# Tuning a minibinder against a DUF4174 protein

The target is a DUF4174 domain-containing protein from Pseudoalteromonas. Its site combines helices near both ends of the sequence shown with nearby loops and strands, offering nonpolar and charged side chains.

Target sequence: MLLNKTVFHLVVAIKLGMVYPAWADTYTLEQLRWQSRVLVMCALQERNLTRLAAKFNQQELDKRRLRIFANSYFGVFELNTDHMQLSPLEFQLCDDMPESTAHLIGLDGTIKASYRFENLNENTIYRDIDAMPMRQLELSRLKAR

Starting minibinder, 90 residues: SPIPEEVRKAARAAIEILLKMLDKMDKGGEDSLSKEEKDDFKELIMALIELAKQNVQSDPEVKAGLSALETNGNNRVAYRAFLKALRKKL

In silico complex, binder last:
């Protein structure tokens, strides 16, 4: 009884503080922080983006707020849709990374895991995301609804 | 912008409740919390995460605490690290 009433008032008070404006001052991967998880594919010599995109199930990506971008021979494309789209997203991550590697960037904007394309498996990526406390919290909210 | 004092007070109280729940789970496992306590935990922690993201995520310690939640690891360890980091800035 006391905990439920106290918890309710604390949640309301904390949420009221969330009306303060935040500066939105990034136009790169920084803009995606806290919006989506990102898999960056460093594939500058890759010419078959359709084959890369076919490795992933869009519904499983959407569940995890995961977006996939390939820095490819043809430029930066987003791969997590029914069609390929040239993306205006700019990043320098691949400048310092080996070719044919993928890098999982968490919601906080930091690299959480790296994969070589030869070992790239969508289920491994999903497992790495699903082990995150933030992801576990997301899952527990969905079940309670 | 600084967080209003009423919000800081509420956040500090929420943090202490959550740390006590984590202590209880460390001693007796997750079954030591009732369903209602688990639901309260989720609502409070989510509110604090949003508060931190919007108000103090530029702080290095809070940034590290938020990163711990987005890192493969033990949930209770990550929650405790985040809560302690946030508490220091309130």

The structures and binding effects here may be plausible, but all are computed rather than measured. Each variant makes one binder mutation in the reference, meaning the best design so far.

## Leu69Lys

Problem: Does the Leu69Lys variant enhance predicted binding?

Solution: No, it reduces predicted binding, and leucine stays. In helix 3, Leu69 rests against target Met134, and their backbones share a hydrogen bond. The variant cannot be placed reliably, so the idea that a charge suits this nonpolar neighbor poorly is only an inference.

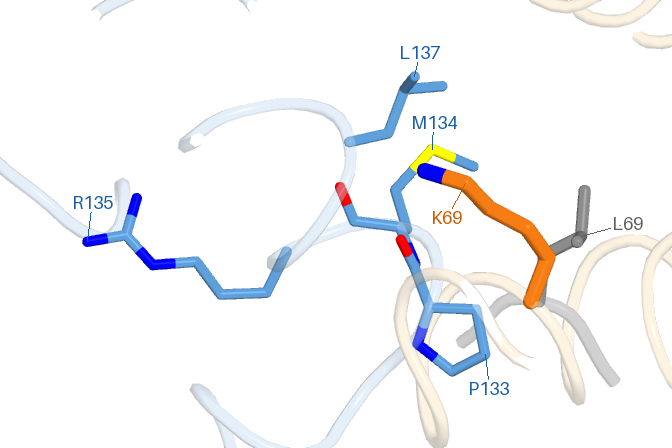
Leu69Lys overlaid on the reference pose near target Met134, with the old side chain gray, the new one orange and target residues blue. Each close-up shows one of several predicted models, with close polar atoms joined by dashes; the description keeps to bonds found in a majority of the models.

## Asn75Ala

Problem: What consequence does Asn75Ala have for binding?

Solution: Modelled binding becomes stronger, making this the reference. Both side chains touch target Pro133 from helix 4, although binder Ala78 loses its contact there. A nonpolar group may suit the proline ring better than an amide.

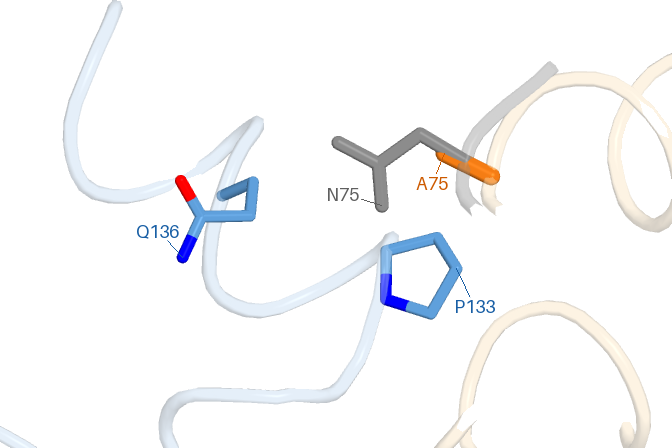
Asn75Ala beside target Pro133 and Gln136.

## Glu70Val

Problem: Should Glu70Val be avoided?

Solution: Yes, predicted binding drops sharply, so glutamate stays. From helix 3, Glu70 forms a salt bridge with target Arg37, hydrogen-bonds to the backbone of target Leu107 and nestles among residues including Lys112 and Met132. The variant has no dependable pose, but valine lacks the carboxylate for those polar bonds, a likely cause.

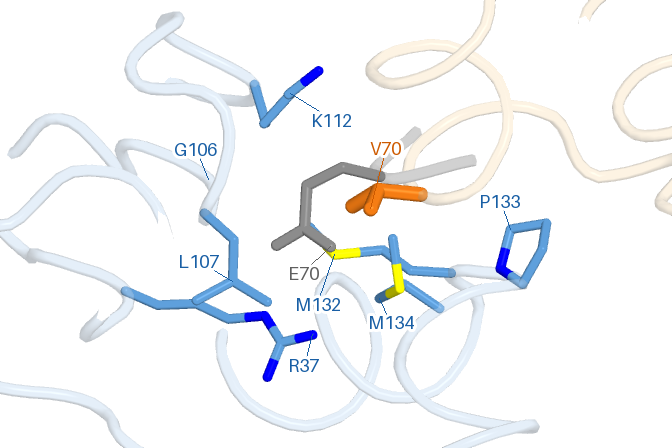
Glu70Val overlaid on the reference pose near target Arg37, Leu107 and Lys112.

## Lys53Ile

Problem: Is binding impaired by Lys53Ile?

Solution: Not at all; predicted binding is greatly enhanced, and the variant becomes the reference. This helix 2 position lies against target Trp34 before and after. Isoleucine probably gives the aromatic ring a better hydrophobic partner, with no charge to pull out of water.

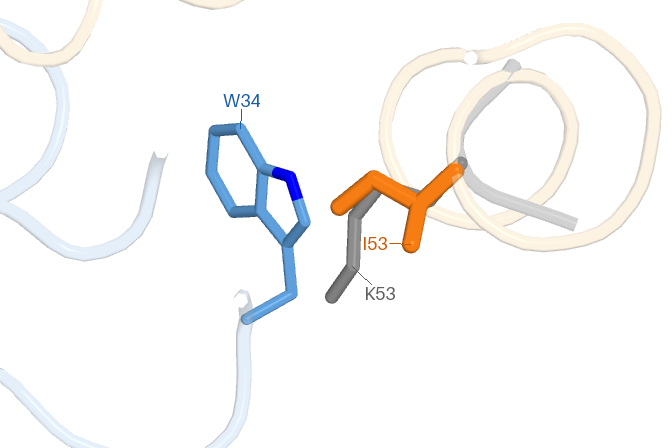
Lys53Ile beside target Trp34.

## Leu69Met

Problem: Will Leu69Met let the binder engage the target more strongly?

Solution: No, about as strongly in the model, so the reference stands. Methionine, also nonpolar and similar in size, keeps the packing and backbone bond with target Met134. Binder Glu50 and Tyr79 gain hydrogen bonds while Val7 leaves target Gly17, with no net benefit.

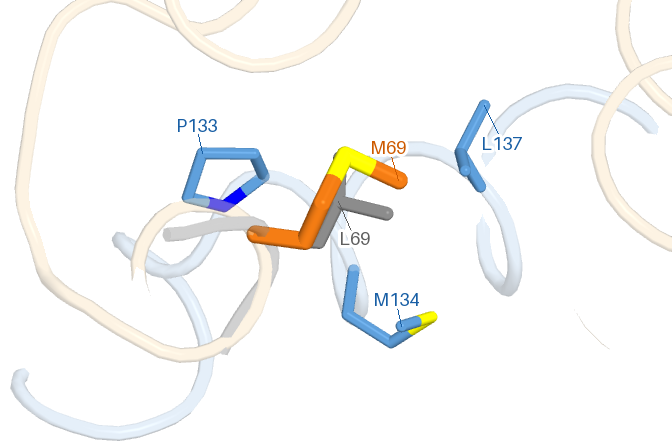
Leu69Met near target Pro133, Met134 and Leu137.

## Asn72Pro

Problem: Which direction does affinity move with Asn72Pro?

Solution: Computed affinity moves upward, and proline is carried forward. In the loop after helix 3, Asn72 touches target Ala131, whereas proline also reaches Met132. The backbones of binder Gly73 and Ser67 gain hydrogen bonds to target Ala131 and Lys112, respectively. Proline's rigidity may hold the loop in a favorable shape.

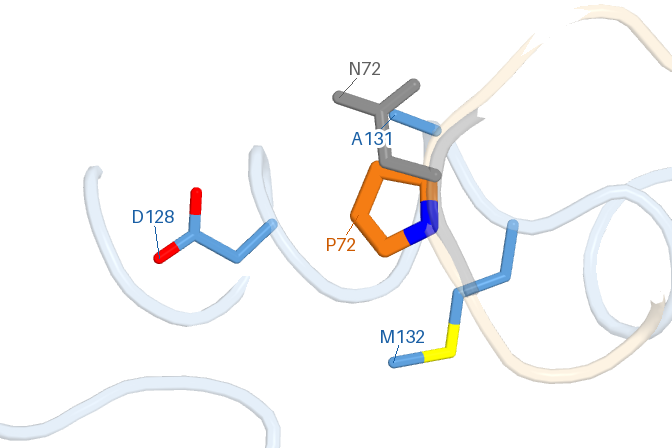
Asn72Pro near target Ala131 and Met132.

## Lys42Thr

Problem: Does the Lys42Thr variant enhance binding?

Solution: Yes, it enhances predicted binding and becomes the reference. On helix 2, threonine keeps lysine's contact with target Ser140 and adds Arg141. Binder Asp39 now meets target Ala144, and binder Tyr79 meets Pro133. Removing a positive charge near arginine plausibly eases repulsion.

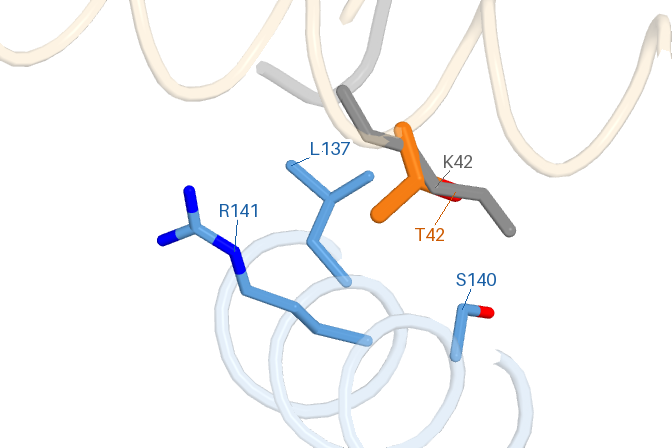
Lys42Thr near target Ser140 and Arg141.

## Glu50Asp

Problem: What consequence does Glu50Asp have for binding?

Solution: Essentially none is predicted, and the reference stands. Glu50 in helix 2 leans on target Met18, while the shorter aspartate finds no lasting partner. That contact apparently contributes little.

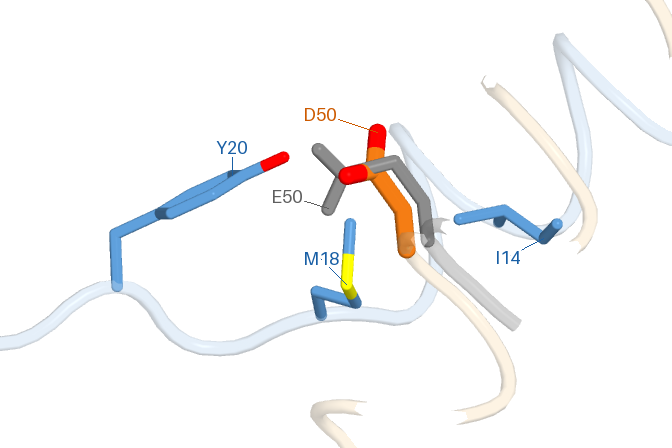
Glu50Asp near target Met18 and Tyr20.

## Ile45Met

Problem: Should Ile45Met be avoided?

Solution: Not necessarily; it is predicted to be neutral, and isoleucine stays. Either hydrophobic side chain meets target Leu137 from helix 2. Added contacts, including binder Phe41 against the same leucine, bring no evident gain.

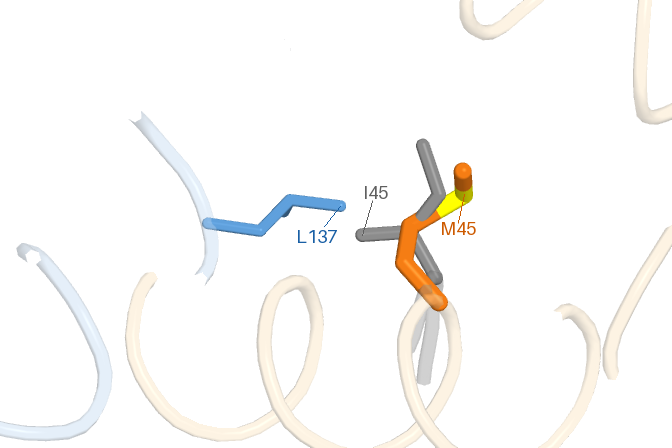
Ile45Met beside target Leu137.

## Glu70Asp

Problem: Is binding impaired by Glu70Asp?

Solution: No, modelled binding is preserved, though the reference keeps glutamate. Aspartate packs less widely but retains the salt bridge to target Arg37 and the bond to the Leu107 backbone. Set beside valine, this suggests that the carboxylate matters more than side-chain length.

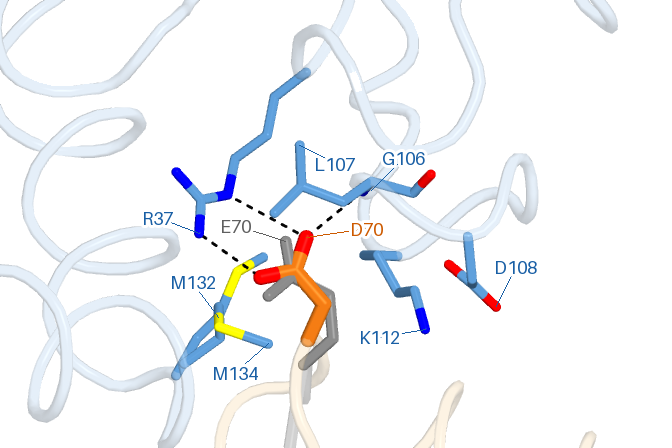
Glu70Asp near target Arg37, Leu107 and Met132.

## Asp40Glu

Problem: Will Asp40Glu let the binder engage the target more strongly?

Solution: No, it is expected to bind about as strongly, so aspartate stays. Early in helix 2, Asp40 only grazes target Leu2, and the longer glutamate settles against Leu3. An acidic side chain probably gains little from either leucine.

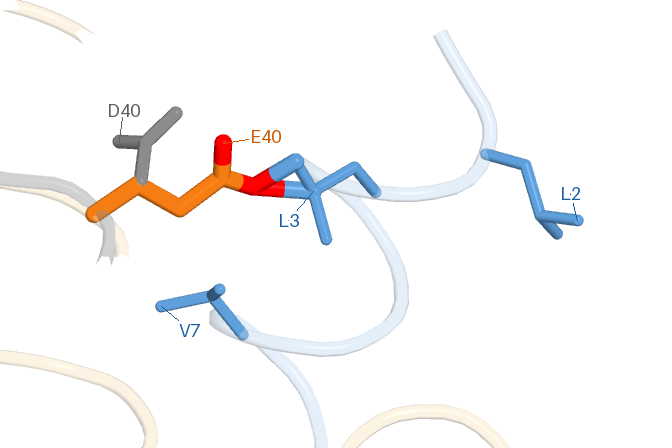
Asp40Glu near target Leu2 and Leu3.

## Asp39Leu

Problem: Which direction does affinity move with Asp39Leu?

Solution: Predicted affinity stays put, as does the reference. Both residues touch target Ala144 from helix 2. That small side chain may offer too little surface to reward a hydrophobic partner.

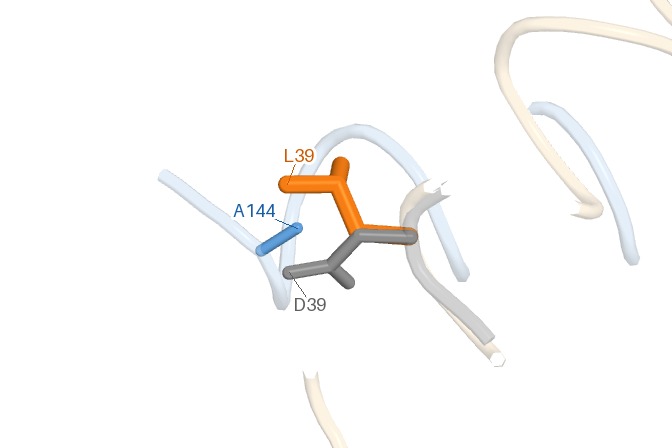
Asp39Leu beside target Ala144.

## Glu50Gln

Problem: Does the Glu50Gln variant enhance binding?

Solution: No, computed binding is essentially unaltered, and glutamate stays. Glutamine gives up both the charge and the steady contact with target Met18, suggesting that neither is essential.

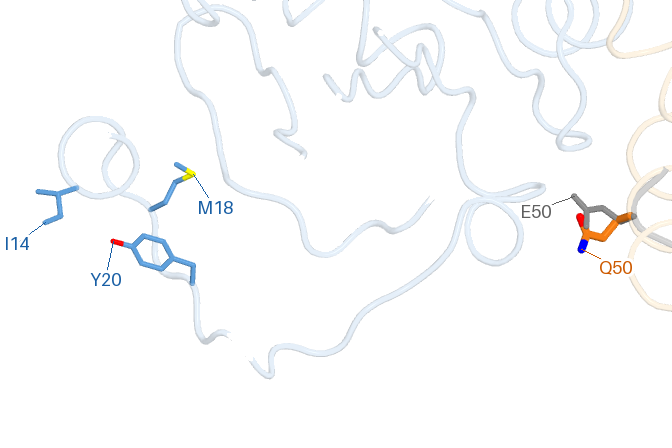
Glu50Gln near target Met18 and Tyr20.

## Leu51Glu

Problem: What consequence does Leu51Glu have for binding?

Solution: Predicted binding is about unchanged, so leucine remains. This helix 2 position loses its packing against target Ile14, while binder Glu50 gains a salt bridge to target Arg141. The changes may cancel, or both may be minor.

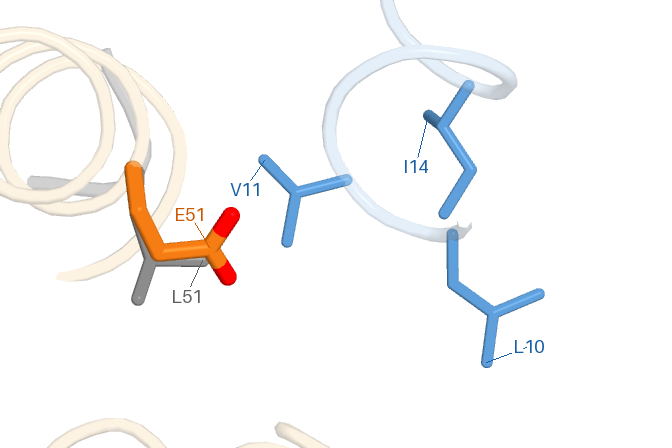
Leu51Glu near target Leu10, Val11 and Ile14.

## Ala75Leu

Problem: Should Ala75Leu be avoided?

Solution: Not necessarily; it is neutral in the model, and alanine stays. Leucine keeps the contact with target Pro133 and extends to Gln136. Alanine's advantage over asparagine therefore seems to reflect nonpolar character more than small size.

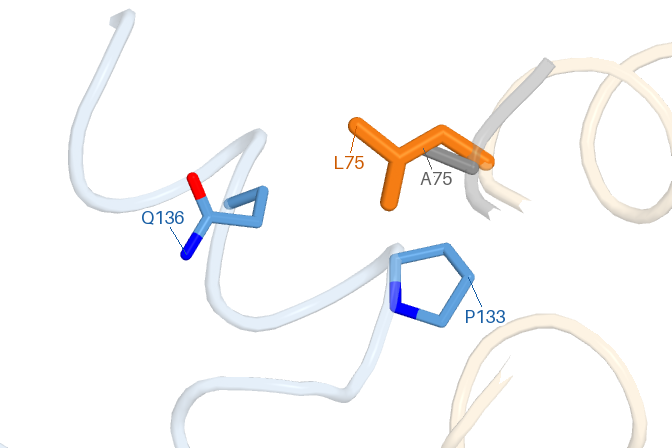
Ala75Leu beside target Pro133 and Gln136.

## Thr71Asn

Problem: Is binding impaired by Thr71Asn?

Solution: Yes, predicted binding is severely impaired, so threonine stays. Either loop residue hydrogen-bonds to target Lys112, but in the variant binder Ser67 loses its bonds to that lysine, and Asp39 leaves target Ala144. New contacts with target Val7, Leu10 and Gly17 do not compensate. Threonine's branched shape may organize the local polar network.

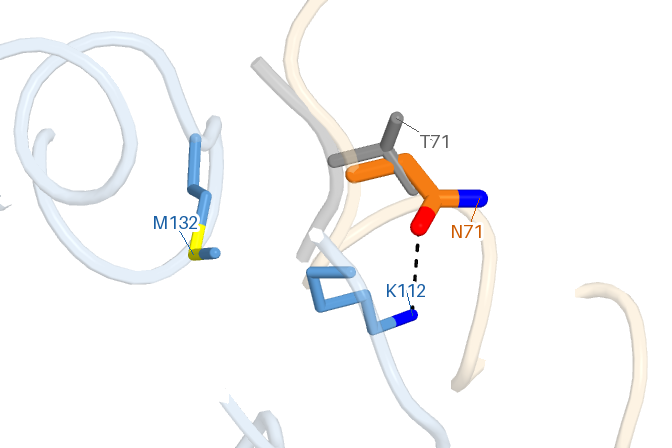
Thr71Asn near target Lys112 and Met132.

## Leu69Trp

Problem: Will Leu69Trp let the binder engage the target more strongly?

Solution: No, less strongly by prediction, and leucine remains. Tryptophan keeps the contacts with target Met134 and adds Pro133 and Leu137. However, binder Ala75 loses Pro133, and binder Gln57 and Ser67 lose hydrogen bonds to target Trp34 and Lys112. The bulky ring may displace its neighbors, outweighing gains elsewhere.

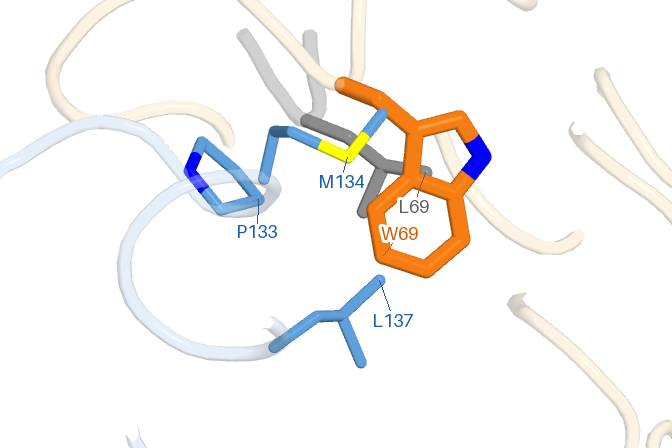
Leu69Trp near target Pro133, Met134 and Leu137.

## Asp39Pro

Problem: Which direction does affinity move with Asp39Pro?

Solution: Nowhere; computed affinity holds roughly level, and the reference stands. Proline merely brushes target Ala144, where aspartate sits against it. As with leucine, this position appears tolerant.

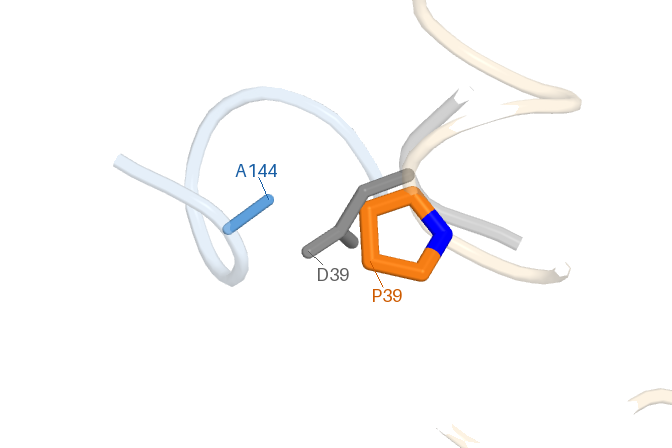
Asp39Pro beside target Ala144.

## What the target wants from a binder

The best design carries Lys42Thr, Lys53Ile, Asn72Pro and Asn75Ala, and is predicted to bind far better than the start.

Final sequence: SPIPEEVRKAARAAIEILLKMLDKMDKGGEDSLSKEEKDDFTELIMALIELAIQNVQSDPEVKAGLSALETPGNARVAYRAFLKALRKKL

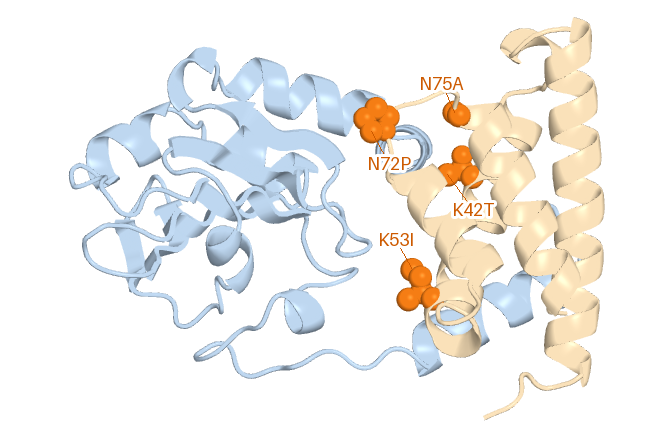
The final complex, with the target pale blue, the binder pale orange and side chains that differ from the start as orange spheres.

The predictions favor nonpolar binder side chains at three places: isoleucine at 53 against target Trp34, leucine or methionine at 69 against Met134, and alanine or leucine at 75 against Pro133. They also favor a carboxylate at 70 for target Arg37, threonine at 71 beside Lys112, proline at 72 against Ala131 and Met132, and threonine over lysine at 42 near Arg141.

Binder positions 39, 40, 45, 50 and 51 tolerate the mutations tried. The predictions argue against lysine at 42, 53 or 69, tryptophan at 69 and asparagine at 72 or 75, and they weigh heavily against valine at 70 and asparagine at 71.